# Editing an antibody Fv against a YCII-related domain-containing protein

The target, a YCII-related domain-containing protein: MFVLELSYTAPLEAVDALLPDHVAWLDGLYEQGVFLASGRKEPREGGVILAVAGDRARIEEITAGDPFVRAGVCAYRVTEFVATKTAPGLERYRETLG

The starting Fv, numbered sequentially along each chain: VH: QVQLQQSRAELARPGASVKMSCKASGYTLTFGLIQWVKQRPGQALEWIGYIIPGKGLIKNNQKFKDKATLTADKSSSTAYMQLSSLTSDDSAVYYCARAYQDRFYWGQGTTLTVSS VL: DIVLTQSPAILSVTPGDSVSLSCRASQSVHRNLHWYQQRSHESPRLLITYDPQWLSGIPSRFSGNGSGTDFTLNINSVETEDFGMYFCQQFQSNPVTFGGGTKLEIK

All structures and binding changes here come from computational prediction, not from lab measurements.

## The VL loops and their VH neighbors

What does VL H34S do in CDR-L1? Computed binding stays about the same, and the starting design remains the current lead. The histidine rests against target T9 and hydrogen-bonds to its backbone. Serine makes no lasting contact, and VL T49 also slips off that threonine, so these contacts appear dispensable.

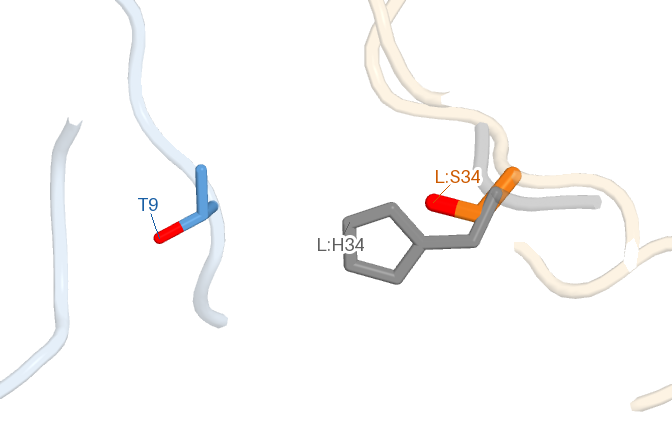
VL H34S beside target T9, with the old side chain in gray, the new one in orange and the target in blue. Each close-up shows one of several predicted models, with close polar atoms joined by dashes; the text follows the consensus of the predictions, so the two can differ.

How does VH L57P fare together with VL Y50W and F91L? The combination is predicted to diminish binding and is dropped. Beforehand, VL F91 lies against target Y8 through P11, while VH L57 grazes target A17 and VL Y50 grazes target S7 and E45. The variant cannot be placed reliably on the target, so no contact points to a culprit.

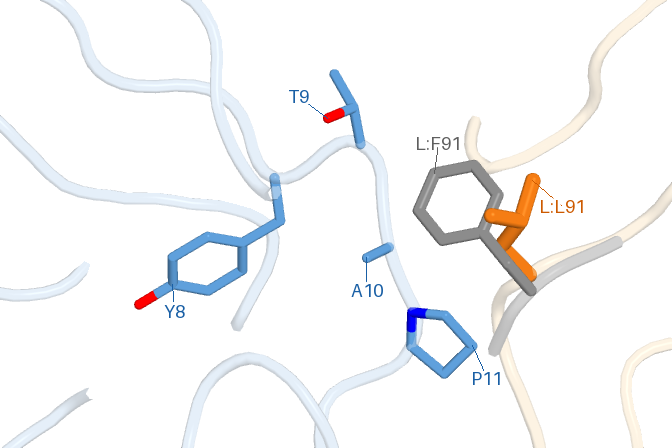
VL F91L with target Y8, T9, A10 and P11.

What about VL H30I, in CDR-L1? The modelled interface improves, making this the current lead. Isoleucine sits against target P43 and E45, as histidine did. Next door, VL R31 gains a salt bridge to target E45, while VL T49 eases off target T9. The benefit may come from letting that neighboring arginine pair with the acid.

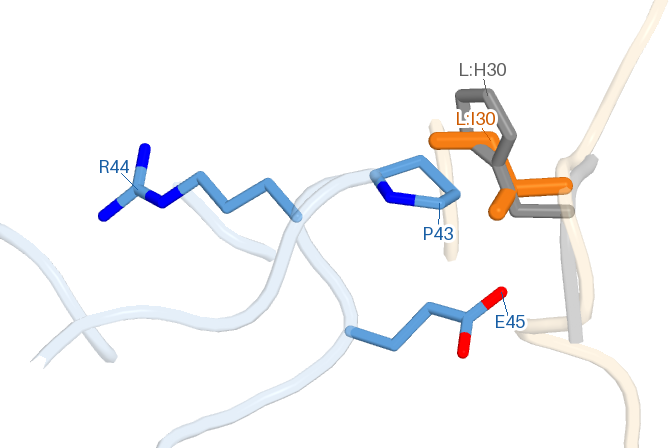
VL H30I with target P43, R44 and E45.

What happens with VL F91I, in CDR-L3? Computed binding goes down, so phenylalanine stays. Isoleucine still touches target Y8, T9 and A10 but no longer reaches P11, and VL H34 loses its hydrogen bond to the target T9 backbone. A short, branched side chain probably covers this stretch less well than a broad ring.

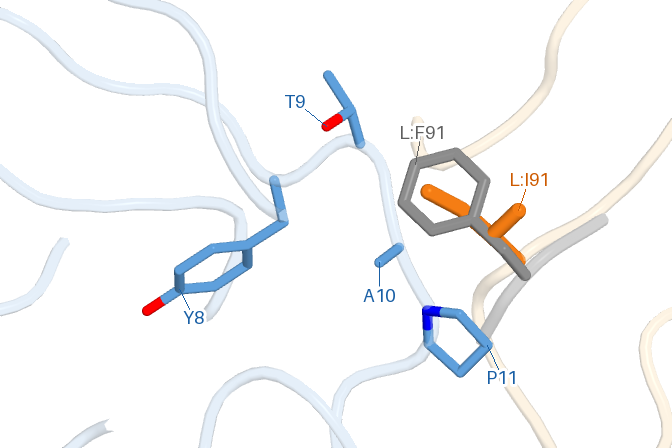
VL F91I with target Y8, T9, A10 and P11.

And VL F91L alongside VH I52L and the framework edit VL T49I? Predicted binding is essentially unchanged, and none is kept. VL L91 holds only target A10 and P11, while the VL H34 hydrogen bond and the VL Y50 contact with target S7 disappear. In exchange, VL I49 settles against target T9, VH L52 adds target L18, and VH K55 adds target A17. Gains and losses may simply cancel.

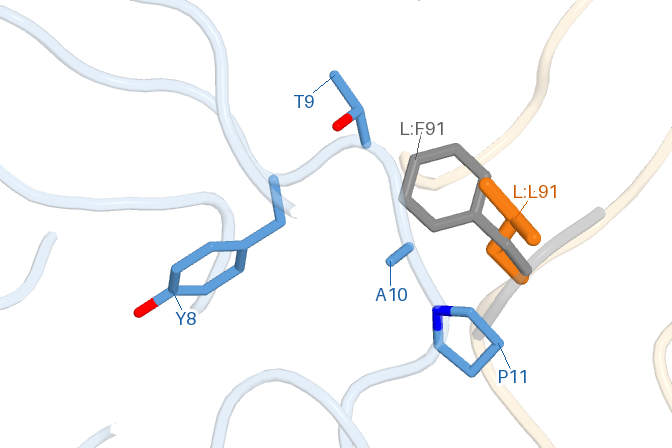
VL F91L beside target Y8 through P11.

What does VL N94D bring to CDR-L3? It is predicted to boost binding and joins the current lead. The local contacts do not explain why: asparagine hydrogen-bonds to target E13, whereas aspartate puts a negative charge near that same acid, which is normally unfavorable. VL I30 does gain contact with target R44, so a small shift in pose might contribute.

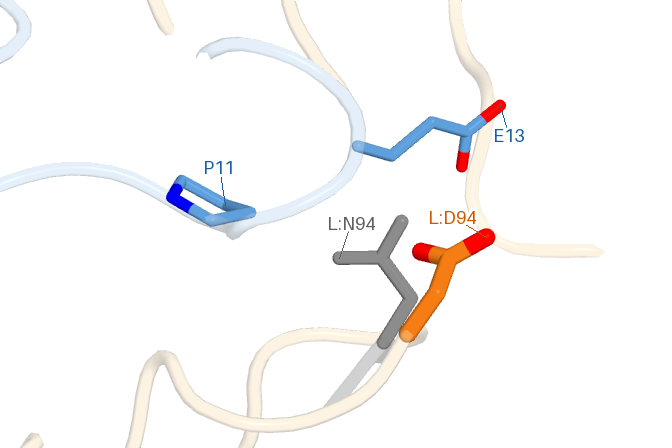
VL N94D with target P11 and E13.

## CDR-H1, CDR-H3 and the VL contacts

How does VH F31E play out in CDR-H1? The modelled interaction gets weaker, and the edit is discarded. Neither side chain has a stable target contact in this background, so the effect looks indirect. Three links vanish: VH Q101 with target V69, VL I30 with target R44, and the VL D51 salt bridge with target R77. New contacts from VL T49 and W54 apparently do not compensate.

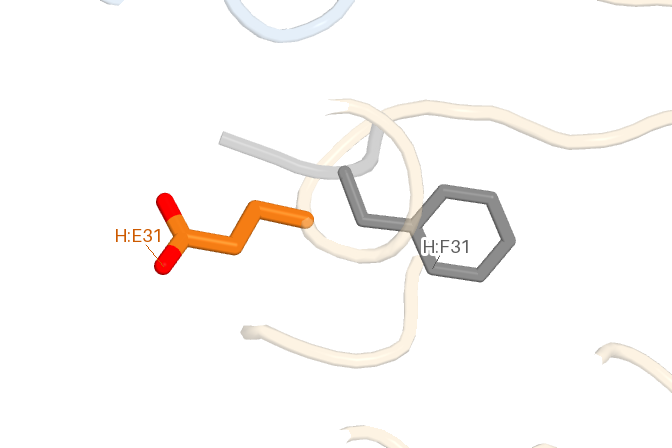
VH F31E, with no target residue near enough to draw.

What if VH L33D is combined with VL I30D and H34S? The modelled interface deteriorates sharply, and the current lead stands. In that lead, VH L33 shares a backbone hydrogen bond with target A71, VL I30 covers target P43 to E45, and VL H34 holds target T9. The variant has no dependable pose. An aspartate near target E45 could be repelled, but this step cannot separate the edits.

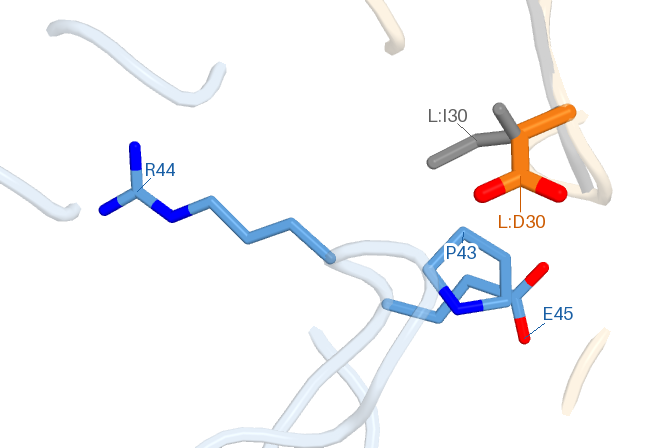
VL I30D, laid onto the earlier design's pose, with target P43, R44 and E45.

How does VL F91I behave with VL D94 in place? It is again predicted to weaken binding and is left out. Of the ring's contacts along target Y8 to P11, isoleucine retains only A10. VL H34 loses its hydrogen bond, and VL I30 leaves target R44. The repeat supports the idea that the ring's coverage matters.

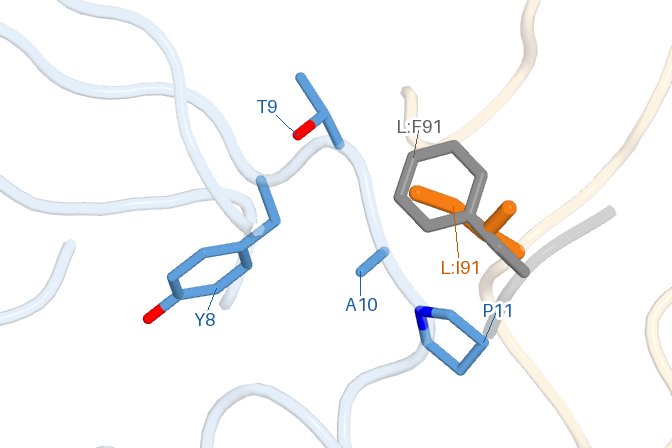
VL F91I beside target Y8 through P11.

What comes of VH D102I, in CDR-H3? Computed binding holds roughly level, so aspartate stays. Both side chains merely brush target A75, and replacing the charge with a hydrophobic group creates no real packing. VL I30 lets go of target R44 and VL W54 of target Y76, at no evident net cost.

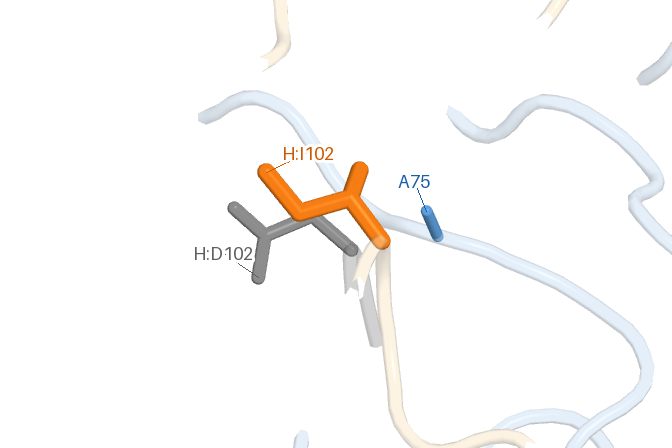
VH D102I with target A75.

What about VH Q101F and F104L with VL I30M? Computed binding falls steeply, and all are dropped. VH Q101 touches target V69 and hydrogen-bonds to the backbone of target Y76; phenylalanine cannot make that side-chain bond and moves to target A64. VH L104 loses target T9, and VL M30 keeps target P43 and E45 but not R44. VL Q53 gains target R77. The CDR-H3 losses are plausible causes, though neither is isolated.

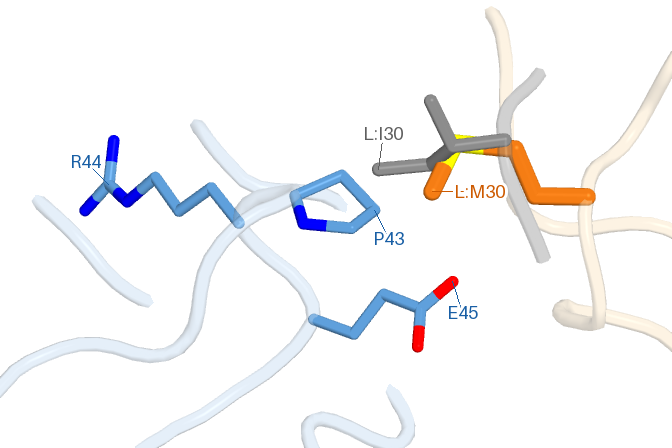
VL I30M with target P43, R44 and E45.

How do VL I30D, W54R and F91I act together? The modelled interaction gets much weaker, leaving the current lead in place. In CDR-L2, VL W54 spreads across target E5, S7 and A75 to R77, while arginine finds no lasting partner. VL I91 retains only target T9 and A10, and VL D30 loses target R44. The VL H34 hydrogen bond and VL D51 salt bridge also go. Lost aromatic packing may be compounded by like charges near target E45 and R77.

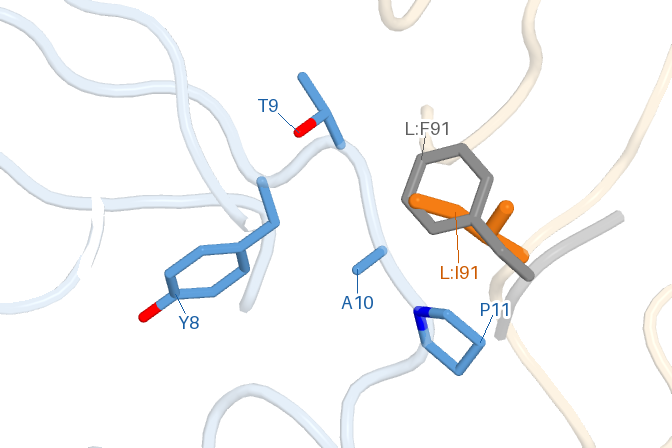
VL F91I with target Y8, T9, A10 and P11.

## VH against the target's helices

What does VH K55M do in CDR-H2? It is predicted to diminish binding, so lysine stays. Methionine preserves the packing against target L18 but cannot form lysine's salt bridge with target D21. With no other contact changing, the charge pair is the likely source of the difference.

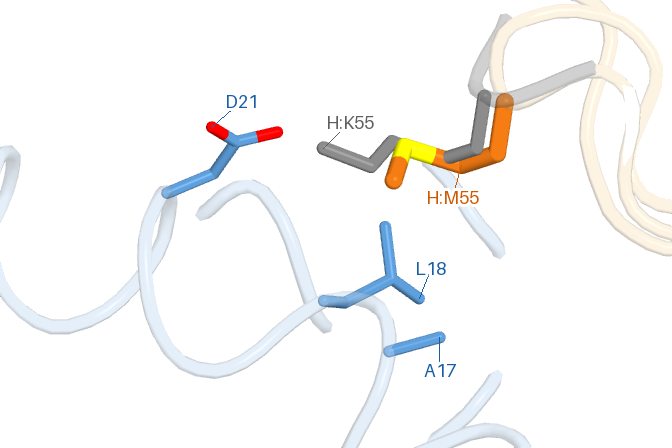
VH K55M with target A17, L18 and D21.

And VH L33F, in CDR-H1? The modelled interface deteriorates, and leucine is retained. The backbone hydrogen bond with target A71 survives, and the ring adds contacts with target A10, P11, A14 and V73. These contacts do not account for the decline, although crowding is one possibility. Touching more of the target does not guarantee a better prediction.

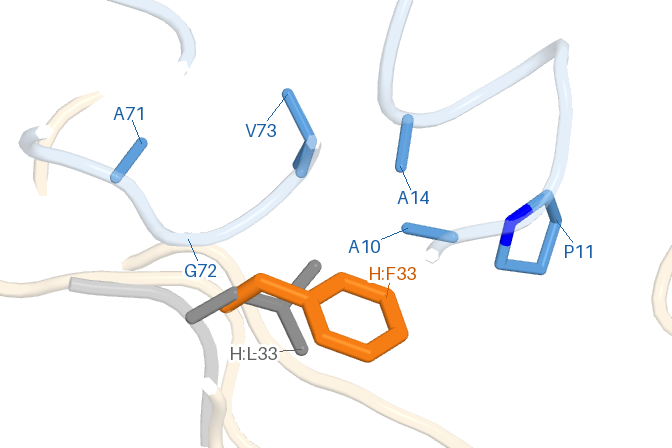
VH L33F among target A10, P11, A14, A71, G72 and V73.

What follows from VH G32D and K55D with VL Y50L? This step is predicted to weaken binding greatly and is set aside. VH G32 only skims target R70 and A71, as VL Y50 does target S7, but VH K55 pairs with target D21. Reversing that charge could turn attraction into repulsion. With no trustworthy pose and several edits at once, that remains an inference.

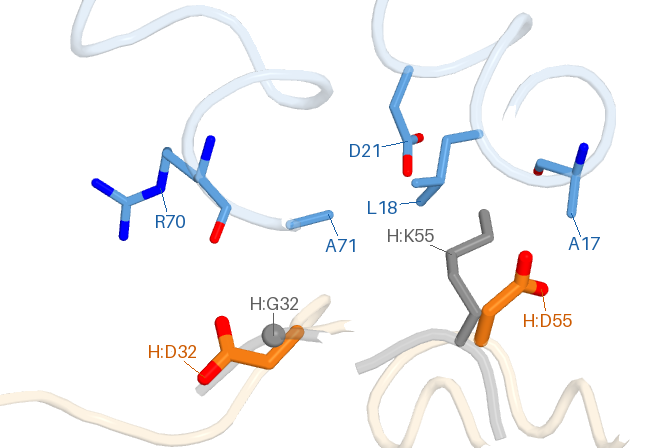
VH K55D and G32D with target A17, L18, D21, R70 and A71.

## CDR-H3 and the surrounding loops

How does the design respond to VH R98A, at the base of CDR-H3? Computed binding goes down, so arginine stays. Its hydrogen bond to the backbone of target R70 is beyond alanine's short, nonpolar side chain. VH Q101 also leaves target V69 and VL I30 leaves target R44, while VL T49 and W54 pick up target T9 and L6. The arginine may help set the Fv's position.

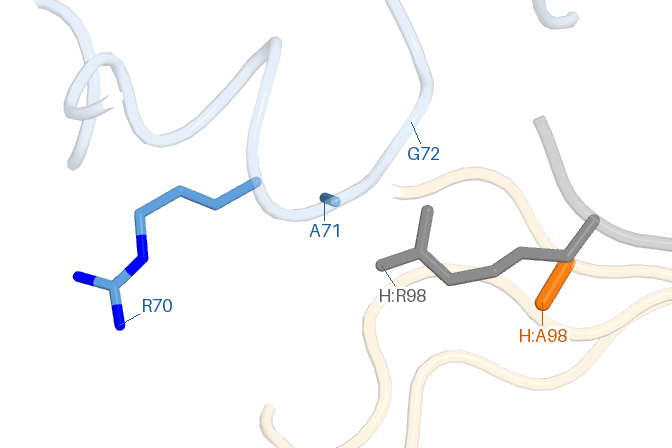
VH R98A with target R70, A71 and G72.

What happens with VH G32Q and D102W plus VL I30N? The modelled interaction gets stronger, and all three enter the current lead. Where aspartate hardly reached target A75, VH W102 lies against target S7, A75 and R77 and hydrogen-bonds to the backbone of target Y76. VH Q32 remains at the fringe, and VL N30 keeps target P43 and E45 but not R44.

Elsewhere, VH F31 regains target R70. The VH Y50 hydrogen bond to target A14, the VL D51 salt bridge and the VL W54 contact with target E5 are lost. Tryptophan's reach and ring NH, which isoleucine lacked there, offer a plausible explanation, but no variant tests it alone.

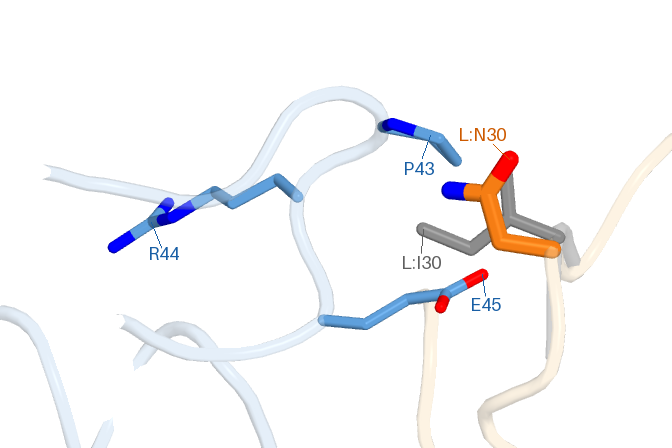
VL I30N with target P43, R44 and E45.

What about VH A99N and Q101G with VL V96I? The set is predicted to diminish binding and is not kept. VH N99 makes fuller contact with target G72, and VL I96 touches target P11 just as valine did. Glycine, however, gives up glutamine's packing on target V69 and its bond to target Y76, and VL N32 loses a hydrogen bond to the target R44 backbone. Those losses, perhaps with a floppier CDR-H3, may outweigh the gain.

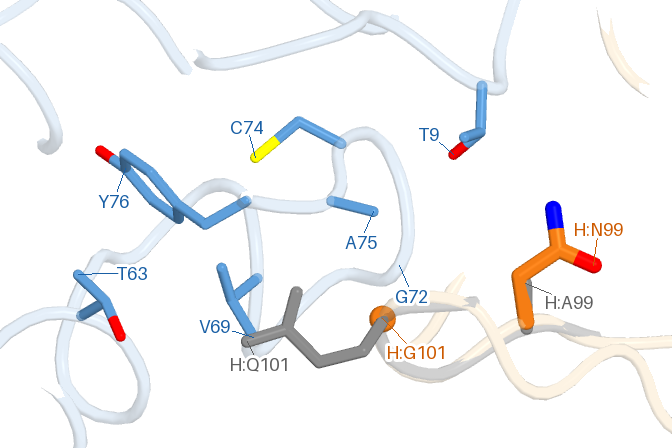
VH Q101G and A99N with target residues including V69, G72, C74, A75 and Y76.

## The whole interface

The best design carries VH G32Q and D102W with VL H30N (by way of isoleucine) and N94D. It is predicted to bind far better than the start, with moderate confidence in the modelled interface.

Its sequence: VH: QVQLQQSRAELARPGASVKMSCKASGYTLTFQLIQWVKQRPGQALEWIGYIIPGKGLIKNNQKFKDKATLTADKSSSTAYMQLSSLTSDDSAVYYCARAYQWRFYWGQGTTLTVSS VL: DIVLTQSPAILSVTPGDSVSLSCRASQSVNRNLHWYQQRSHESPRLLITYDPQWLSGIPSRFSGNGSGTDFTLNINSVETEDFGMYFCQQFQSDPVTFGGGTKLEIK

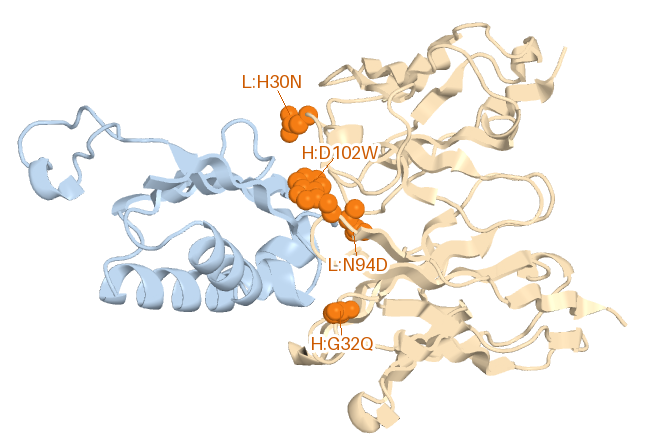
The final complex, with the target in pale blue, the binder in pale orange and side chains that differ from the start as orange spheres.

The predictions favor broad aromatic side chains over the target's strands and the adjoining loop. VL F91, along target Y8 to A10, has the clearest support. VH W102 over target S7 and A75 to R77, VL W54 on target R77 and VH F104 on target T9 are supported only by combined edits.

They also favor long polar side chains with specific partners: VH K55 for target D21, VH R98, which reached the target R70 backbone when tested, and probably VH Q101 for the target Y76 backbone. At VL 30, neutral isoleucine and asparagine both appear in improved designs. Aspartate is preferred to asparagine at VL 94, for unclear reasons.

The modelled results argue against isoleucine at VL 91, phenylalanine at VH 33, glutamate at VH 31 and removing the positive charge at VH 55. Aspartate at VL 30, beside target E45, also looks best avoided, though it appears only alongside other edits.